# Substitutions in a minibinder against HexR

The target is the DNA-binding transcriptional regulator HexR, from Enterobacteriaceae.

Target sequence: MNMLEKVQSQLEHLSKSERKVADVILAAPGRSIHLSIAMLAQEAKVSEPTVNRFCRSMNTRGFPDFKLHLAQSLANGTHMLIAMWMKMTALRPIQEKSSNPPWPVSTMFASRWINRPSTAR

Starting binder sequence: SAARRYYYLAVRLFMTLARLLFRGPNNSRRDIREARRLLLQIRRVIRRTRSRRLRARMIDVMRQFKEAVESIARSNPGNPEVQELLRIMRQIV

Predicted structure:
Amino acid sequence: MNMLEKVQSQLEHLSKSERKVADVILAAPGRSIHLSIAMLAQEAKVSEPTVNRFCRSMNTRGFPDFKLHLAQSLANGTHMLIAMWMKMTALRPIQEKSSNPPWPVSTMFASRWINRPSTAR
Amino acid sequence: SAARRYYYLAVRLFMTLARLLFRGPNNSRRDIREARRLLLQIRRVIRRTRSRRLRARMIDVMRQFKEAVESIARSNPGNPEVQELLRIMRQIV
Repeated sequence: MNMLEKVQSQLEHLSKSERKVADVILAAPGRSIHLSIAMLAQEAKVSEPTVNRFCRSMNTRGFPDFKLHLAQSLANGTHMLIAMWMKMTALRPIQEKSSNPPWPVSTMFASRWINRPSTAR
Repeated sequence: SAARRYYYLAVRLFMTLARLLFRGPNNSRRDIREARRLLLQIRRVIRRTRSRRLRARMIDVMRQFKEAVESIARSNPGNPEVQELLRIMRQIV
């Protein structure tokens, strides 16, 4: 179970204040890996000790450790999307017009969600 | 053709599963229902495809998509609608 899956699966078991932290992270995981603990606490409207308690609830040693696992989850999700896209496009019918695909799938999904800009720490 | 219809359905399922994999905590139910609808249509196309070679290729693509459904299930434990996606996927792969 990767960190994104874990956070989502544990939402019902988190305290109210820990849920606020999880909600910020799940809303923009790619941005969240670039936040300081202070910025995350501010955005979630909780204390920094609450962020640390959330990290411990996720079986991590603190926010830096949590961010490393979160970053690994994002990389795994990207690899999964790439593998799906490669397999699917290998079946693309030859008789389709030689024009561009109907949409730029990799740009729409990976750029829009995973690589959202964040404020630097 | 079966190949063309399958490809169109597979592209739509890819888009839906991508949203489910990376969506925040809000409003995934619409996408879960769309994924179910698409999987059922894909299952029908595969079952009606006479070419064993083409059908095997279709199933191989769905084998890759099954990994995404399994990840979504781990993110949504005990969700009966997500468990239904897994059930349909097991009928395909």

All structures and effects of substitutions here are inferred from computational predictions, and none is measured.

## Trial 1

In the starting design, the first incumbent, binder V11 rests against target M88 and W103. Does V11Y weaken or strengthen the association with the target?

It is predicted to weaken it, so the substitution is dropped. The variant cannot be placed reliably on the target. A rigid aromatic ring may fit poorly where the compact valine sits.

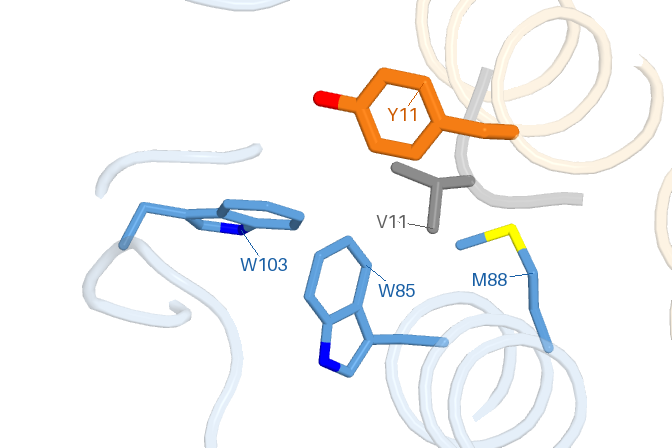
V11Y near target W85, M88 and W103, with the old side chain gray, the new one orange and target residues blue. Here and below, any dashes link polar atoms that lie close in one sampled model; the text counts only contacts that most of the models share.

## Trial 2

Binder Y7, in helix 1, lies against target M88, R92 and P93. What does Y7L do to affinity?

It lowers predicted affinity sharply, and Y7 stays. No dependable binding mode emerges. Leucine is hydrophobic, but it probably cannot cover the methionine and proline as a broad, flat ring does.

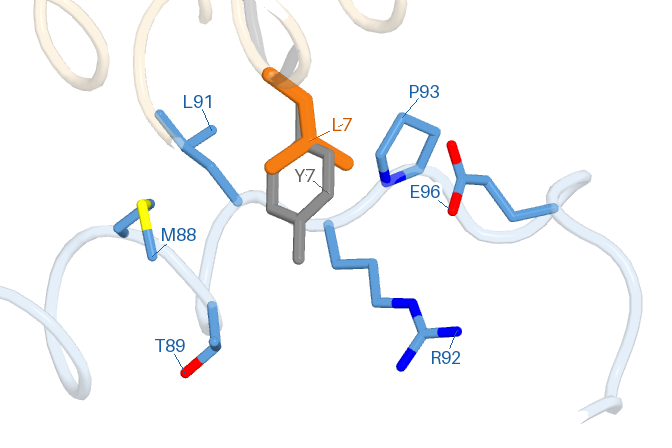
Y7L laid onto the incumbent's pose, near target M88, R92 and P93.

## Trial 3

Binder Y7 meets target M88, R92 and P93, while binder F22, at the far end of helix 1, meets target G77, L81, W113 and I114. Does Y7W+F22A damage binding?

It does: modelled binding suffers badly, and both substitutions are discarded. The complex becomes uncertain. Tryptophan could crowd one site and alanine could leave a hollow at the other, but this trial cannot separate their effects.

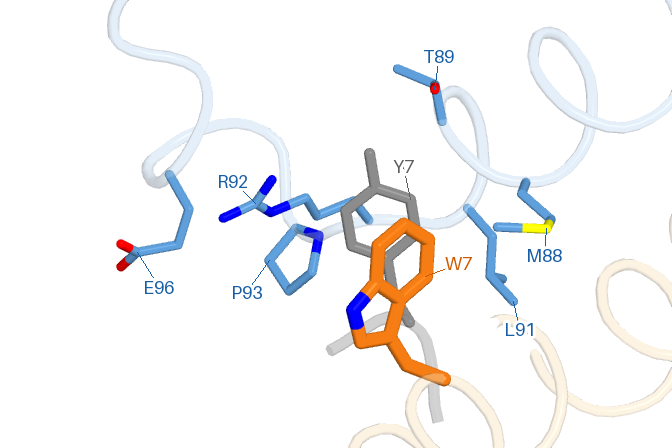
Y7W near target M88, R92 and P93.

## Trial 4

Binder G24, in the loop after helix 1, has no consistent contact with the target. If we make G24V, do we lose affinity?

Yes, computed affinity falls steeply, so G24 remains. The variant has no trustworthy pose, and lost contacts at this residue cannot explain why. Glycine may permit a backbone turn that branched valine resists.

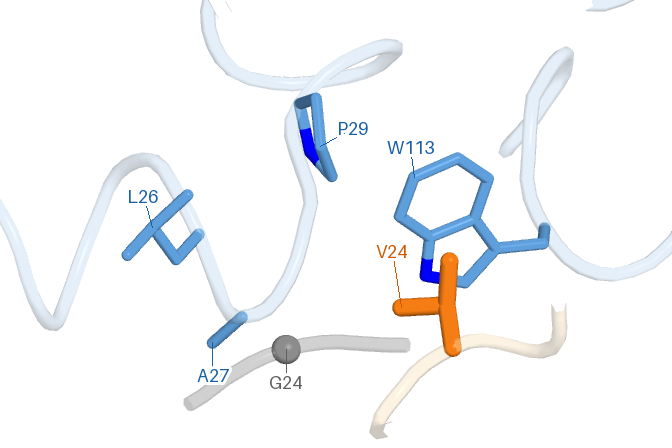
G24V laid onto the incumbent's pose, near target L26, A27, P29 and W113.

## Trial 5

Binder A3, near the start of helix 1, only grazes target P93. Would A3R hurt how the binder sticks?

No, it is actually predicted to help, and this variant becomes the incumbent. Binder R3 hydrogen-bonds to the backbone of target L91 and R92, and binder R4 now meets target P93. A long polar side chain probably secures this end of the helix by reaching backbone groups that alanine cannot.

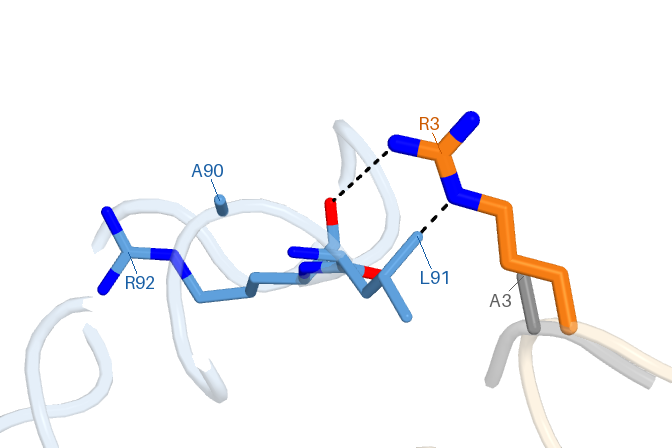
A3R near target A90, L91 and R92.

## Trial 6

Binder S71, in helix 3, hydrogen-bonds to target E5. Does S71M weaken or strengthen the association?

It weakens the modelled association, and serine is kept. Binder M71, E67 and A68 all settle against target M80, but binder R74 loses its salt bridge to target E5, and binder S75 no longer rests against target Q8. The new hydrophobic contact apparently fails to repay the disrupted polar ones.

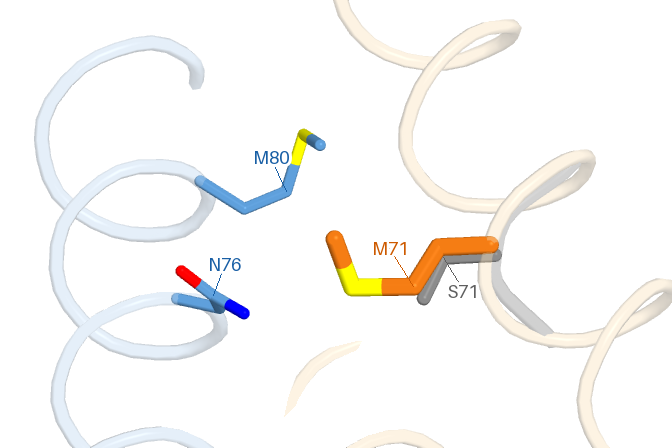
S71M near target N76 and M80, with the old binder laid onto the new pose.

## Trial 7

Binder L17, in helix 1, touches target M84. Does L17V damage binding?

It does: predicted binding suffers, so L17 stays. Valine still reaches target M84, but binder F65 loses contact with target M88. The shorter side chain may give less support to the surrounding hydrophobic cluster.

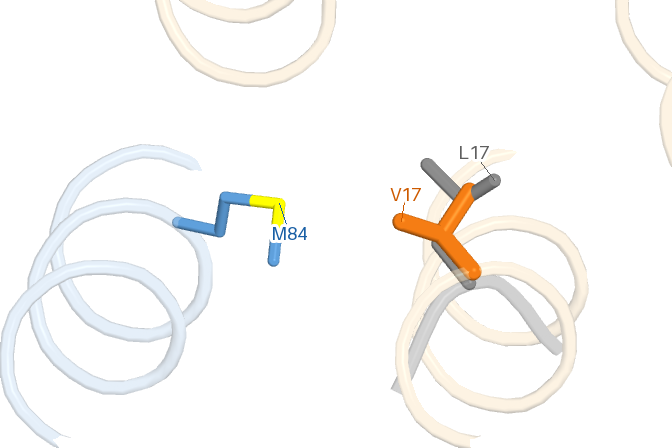
L17V beside target M84.

## Trial 8

Binder R74, in helix 3, lies along target E5 and forms a salt bridge with it. If we make R74Y, do we lose affinity?

Yes, expected affinity falls a long way, and the incumbent stands. The binder's placement becomes unreliable. Tyrosine has no positive charge to pair with the glutamate, which is probably part of the cost.

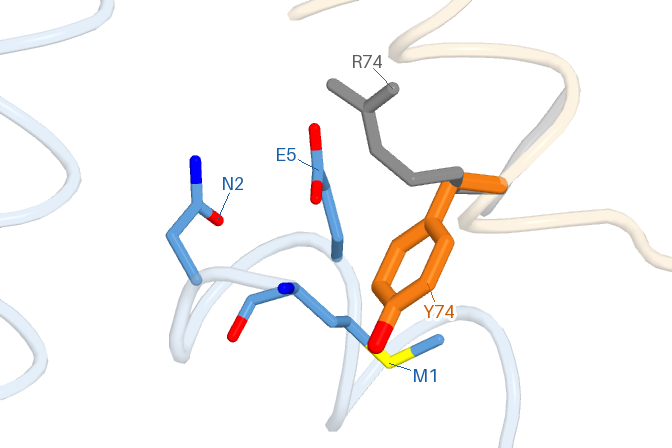
R74Y laid onto the incumbent's pose, near target M1, N2 and E5.

## Trial 9

Binder P25, in the loop after helix 1, brushes target L26. Would P25V hurt how the binder sticks?

Yes, it is predicted to hurt a great deal, and proline stays. No convincing complex results. So light a contact hardly explains the loss; proline's restricted backbone may hold the loop in a useful shape.

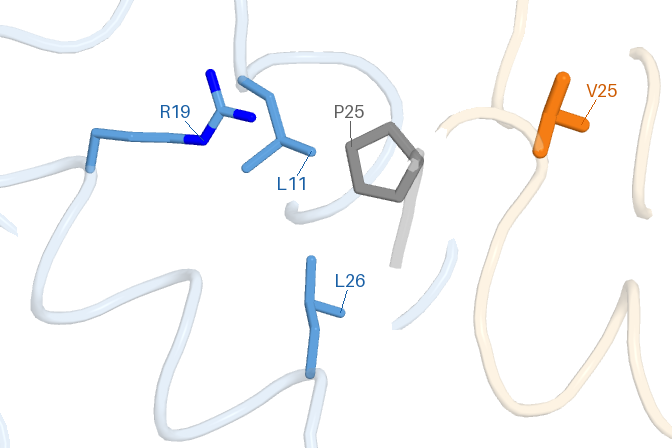
P25V laid onto the incumbent's pose, near target L11, R19 and L26.

## Trial 10

In the incumbent, binder F22 nestles among target L4, L74, G77 and L81. Does F22A weaken or strengthen the association?

It greatly weakens the predicted association and is rejected. The pose becomes uncertain, plausibly because a methyl group cannot fill this hydrophobic hollow. F22A could therefore account for the loss in trial 3, leaving the effect of Y7W unknown.

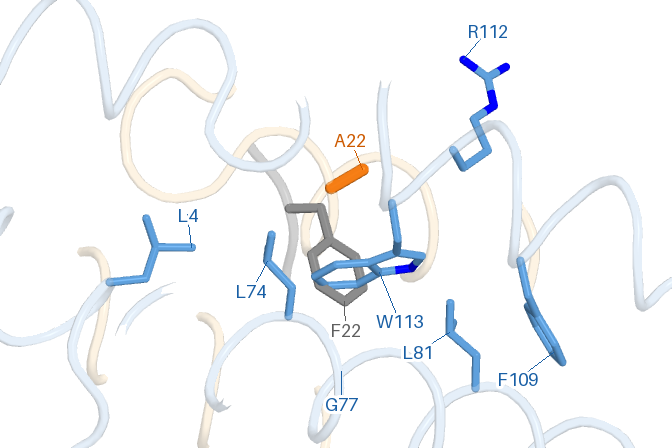
F22A near target L4, L74, G77 and L81.

## Trial 11

Binder R3 hydrogen-bonds to the backbone of target L91 and R92, while binder R19, also in helix 1, has no lasting target contact. What does R3V+R19F do to affinity?

It lowers computed affinity severely, and both arginines remain. Binder V3 touches target P93 but makes no hydrogen bonds to the target, binder F19 finds no steady partner, and binder Y8 loses its hold on target E96. The missing hydrogen bonds are a plausible cause, though neither substitution is tested alone.

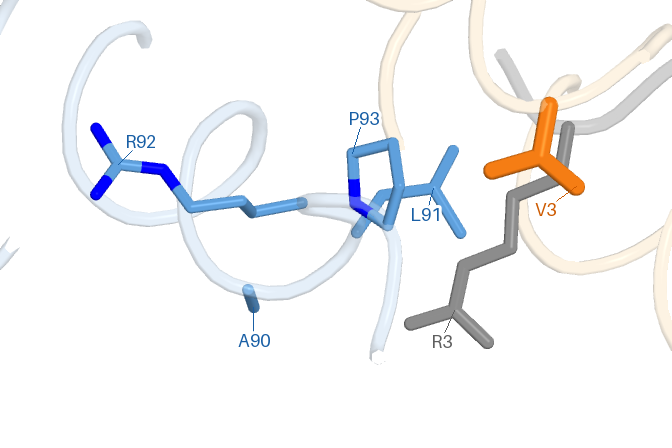
R3V near target L91, R92 and P93.

## Trial 12

Binder A10, in helix 1, sits against target M88, and binder Q64, in helix 3, against target A83, M84 and K87. Does A10Y+Q64L damage binding?

It does: modelled binding suffers heavily, and the pair is dropped. There is no reliable structure to inspect. Tyrosine may overfill alanine's space, or leucine may suit the lysine's surroundings less than glutamine does; either or both could be responsible.

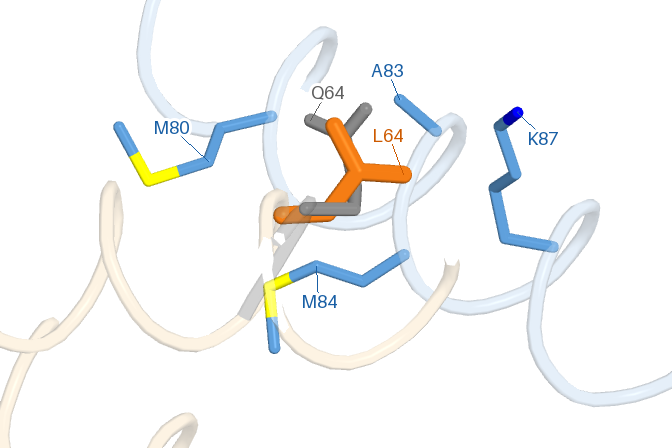
Q64L laid onto the incumbent's pose, near target M80, A83, M84 and K87.

## Trial 13

Binder R3 hydrogen-bonds to the backbone of target L91 and R92, and binder R23, in the loop, lightly touches target Q8. If we make R3Q+R23G, do we lose affinity?

No, we gain predicted affinity, and both substitutions enter the incumbent. Binder Q3 keeps the hydrogen bond to target L91, binder G23 skims target I114, and binder V11 regains contact with target W103. Position 3 thus seems able to work without a charge, and glycine may relax the loop, but the gain belongs to the pair.

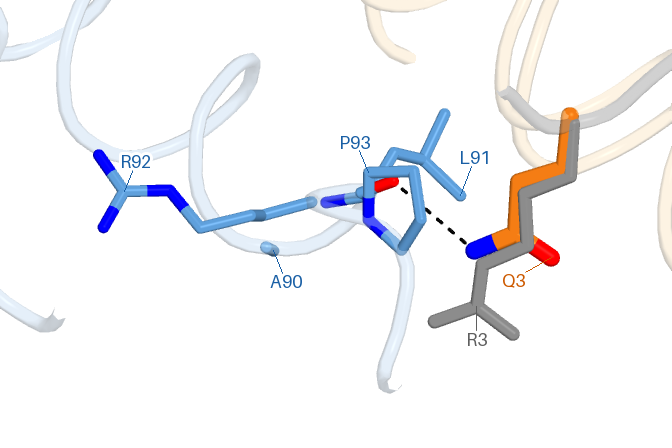
R3Q near target L91, R92 and P93.

## Trial 14

Binder F65, in helix 3, presses against target M84 and M88. Would F65I hurt how the binder sticks?

Yes, it is expected to hurt badly, so F65 stays. The variant's position on the target is unresolved. Aromatic rings pair well with methionine, and the smaller, branched isoleucine probably cannot span the same surface.

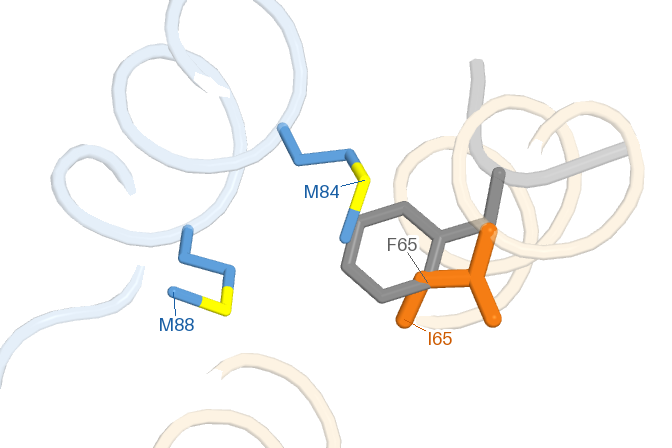
F65I beside target M84 and M88.

## Trial 15

Binder R74 still lies along target E5 in a salt bridge. Does R74K weaken or strengthen the association?

It weakens the computed association drastically, and arginine is retained. No credible pose is found even though the charge is preserved. Together with R74Y, this suggests that the site depends on arginine's reach and flat, hydrogen-bonding guanidinium group.

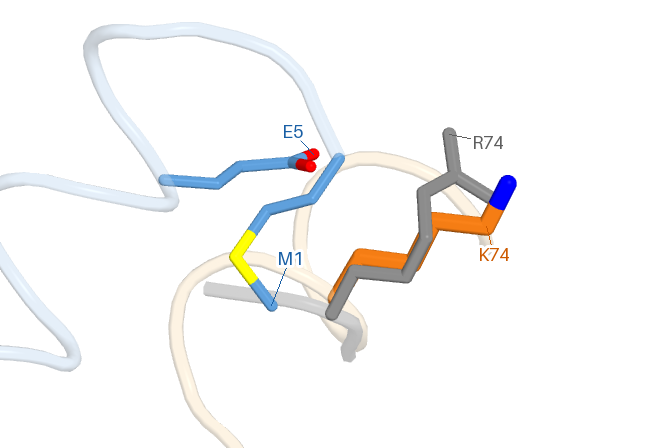
R74K near target M1 and E5.

## Trial 16

Binder P25 now rests against target D23 and L26, and its backbone hydrogen-bonds to target Q8. What does P25S do to affinity?

It lowers predicted affinity, and P25 remains. Serine makes no persistent target contact, and binder F14 loses touch with target W103. As with P25V, the likely loss is the proline ring, which both shapes the loop and offers a nonpolar surface.

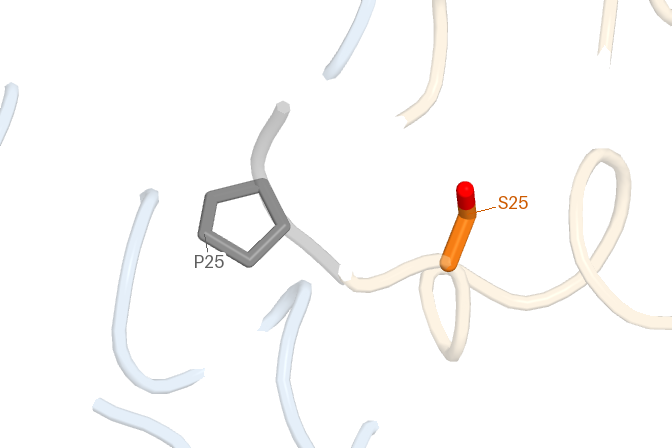
P25S with the old binder laid onto the new pose and no target residue close enough to draw.

## Trial 17

Binder A18, in helix 1, just reaches target L81, and binder R74 pairs with target E5. Does A18T+R74A damage binding?

It does: predicted binding suffers greatly, and neither substitution is kept. The complex is too uncertain to read. Alanine cannot form the salt bridge, which fits the other losses at position 74, but crowding by threonine may also contribute.

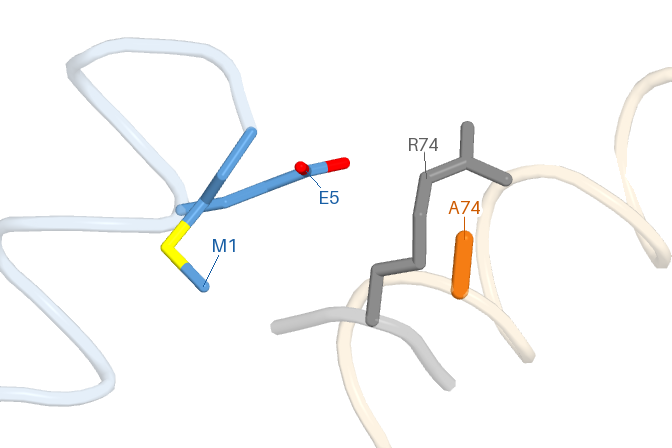
R74A near target M1 and E5.

## Trial 18

Binder V11 contacts target M88 and W103. If we make V11K, do we lose affinity?

No, modelled affinity rises, and the variant becomes the incumbent. Binder K11 keeps the contact with target M88 but not W103. Binder F14 and M15 both gain target P102 while losing target M108 and W103, respectively, and binder R19 reaches target I114. Unlike the tyrosine of trial 1, lysine can bend, perhaps laying its carbon chain along the methionine while its charge stays in water.

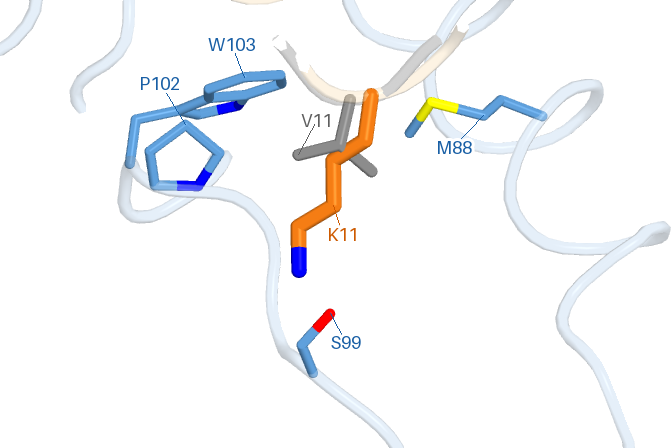
V11K near target M88, S99, P102 and W103.

## The best design and what HexR favors

The best design carries A3Q+V11K+R23G relative to the start and is predicted to bind far better.

Final binder sequence: SAQRRYYYLAKRLFMTLARLLFGGPNNSRRDIREARRLLLQIRRVIRRTRSRRLRARMIDVMRQFKEAVESIARSNPGNPEVQELLRIMRQIV

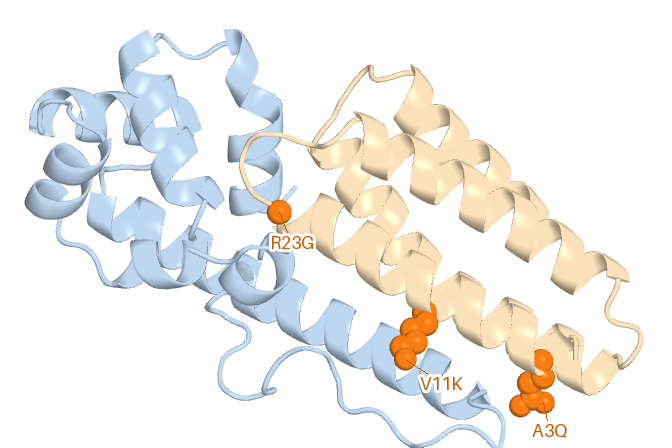
The final complex, with the target pale blue, the binder pale orange and side chains that differ from the start as orange spheres.

The predictions favor a binder whose helices 1 and 3 cover target L81, M84 and M88 with hydrophobic side chains. Aromatic rings at binder Y7, F22 and F65 and leucine at 17 all fare better than the smaller replacements tried. Binder F14 also sits in this patch, though it is untested. At binder position 11, flexible lysine is preferred to valine, and tyrosine is disfavored.

Around this core, the predictions favor polar anchors: a long hydrogen-bond donor, glutamine or arginine, at binder position 3 for the backbone of target L91, and binder S71 and R74 for target E5. They favor keeping G24 and P25 in the binder's loop, with G23 supported only in combination with Q3. They argue against shrinking the hydrophobic core, putting valine at loop positions 24 or 25, trading S71 for methionine, or replacing R74, even with lysine.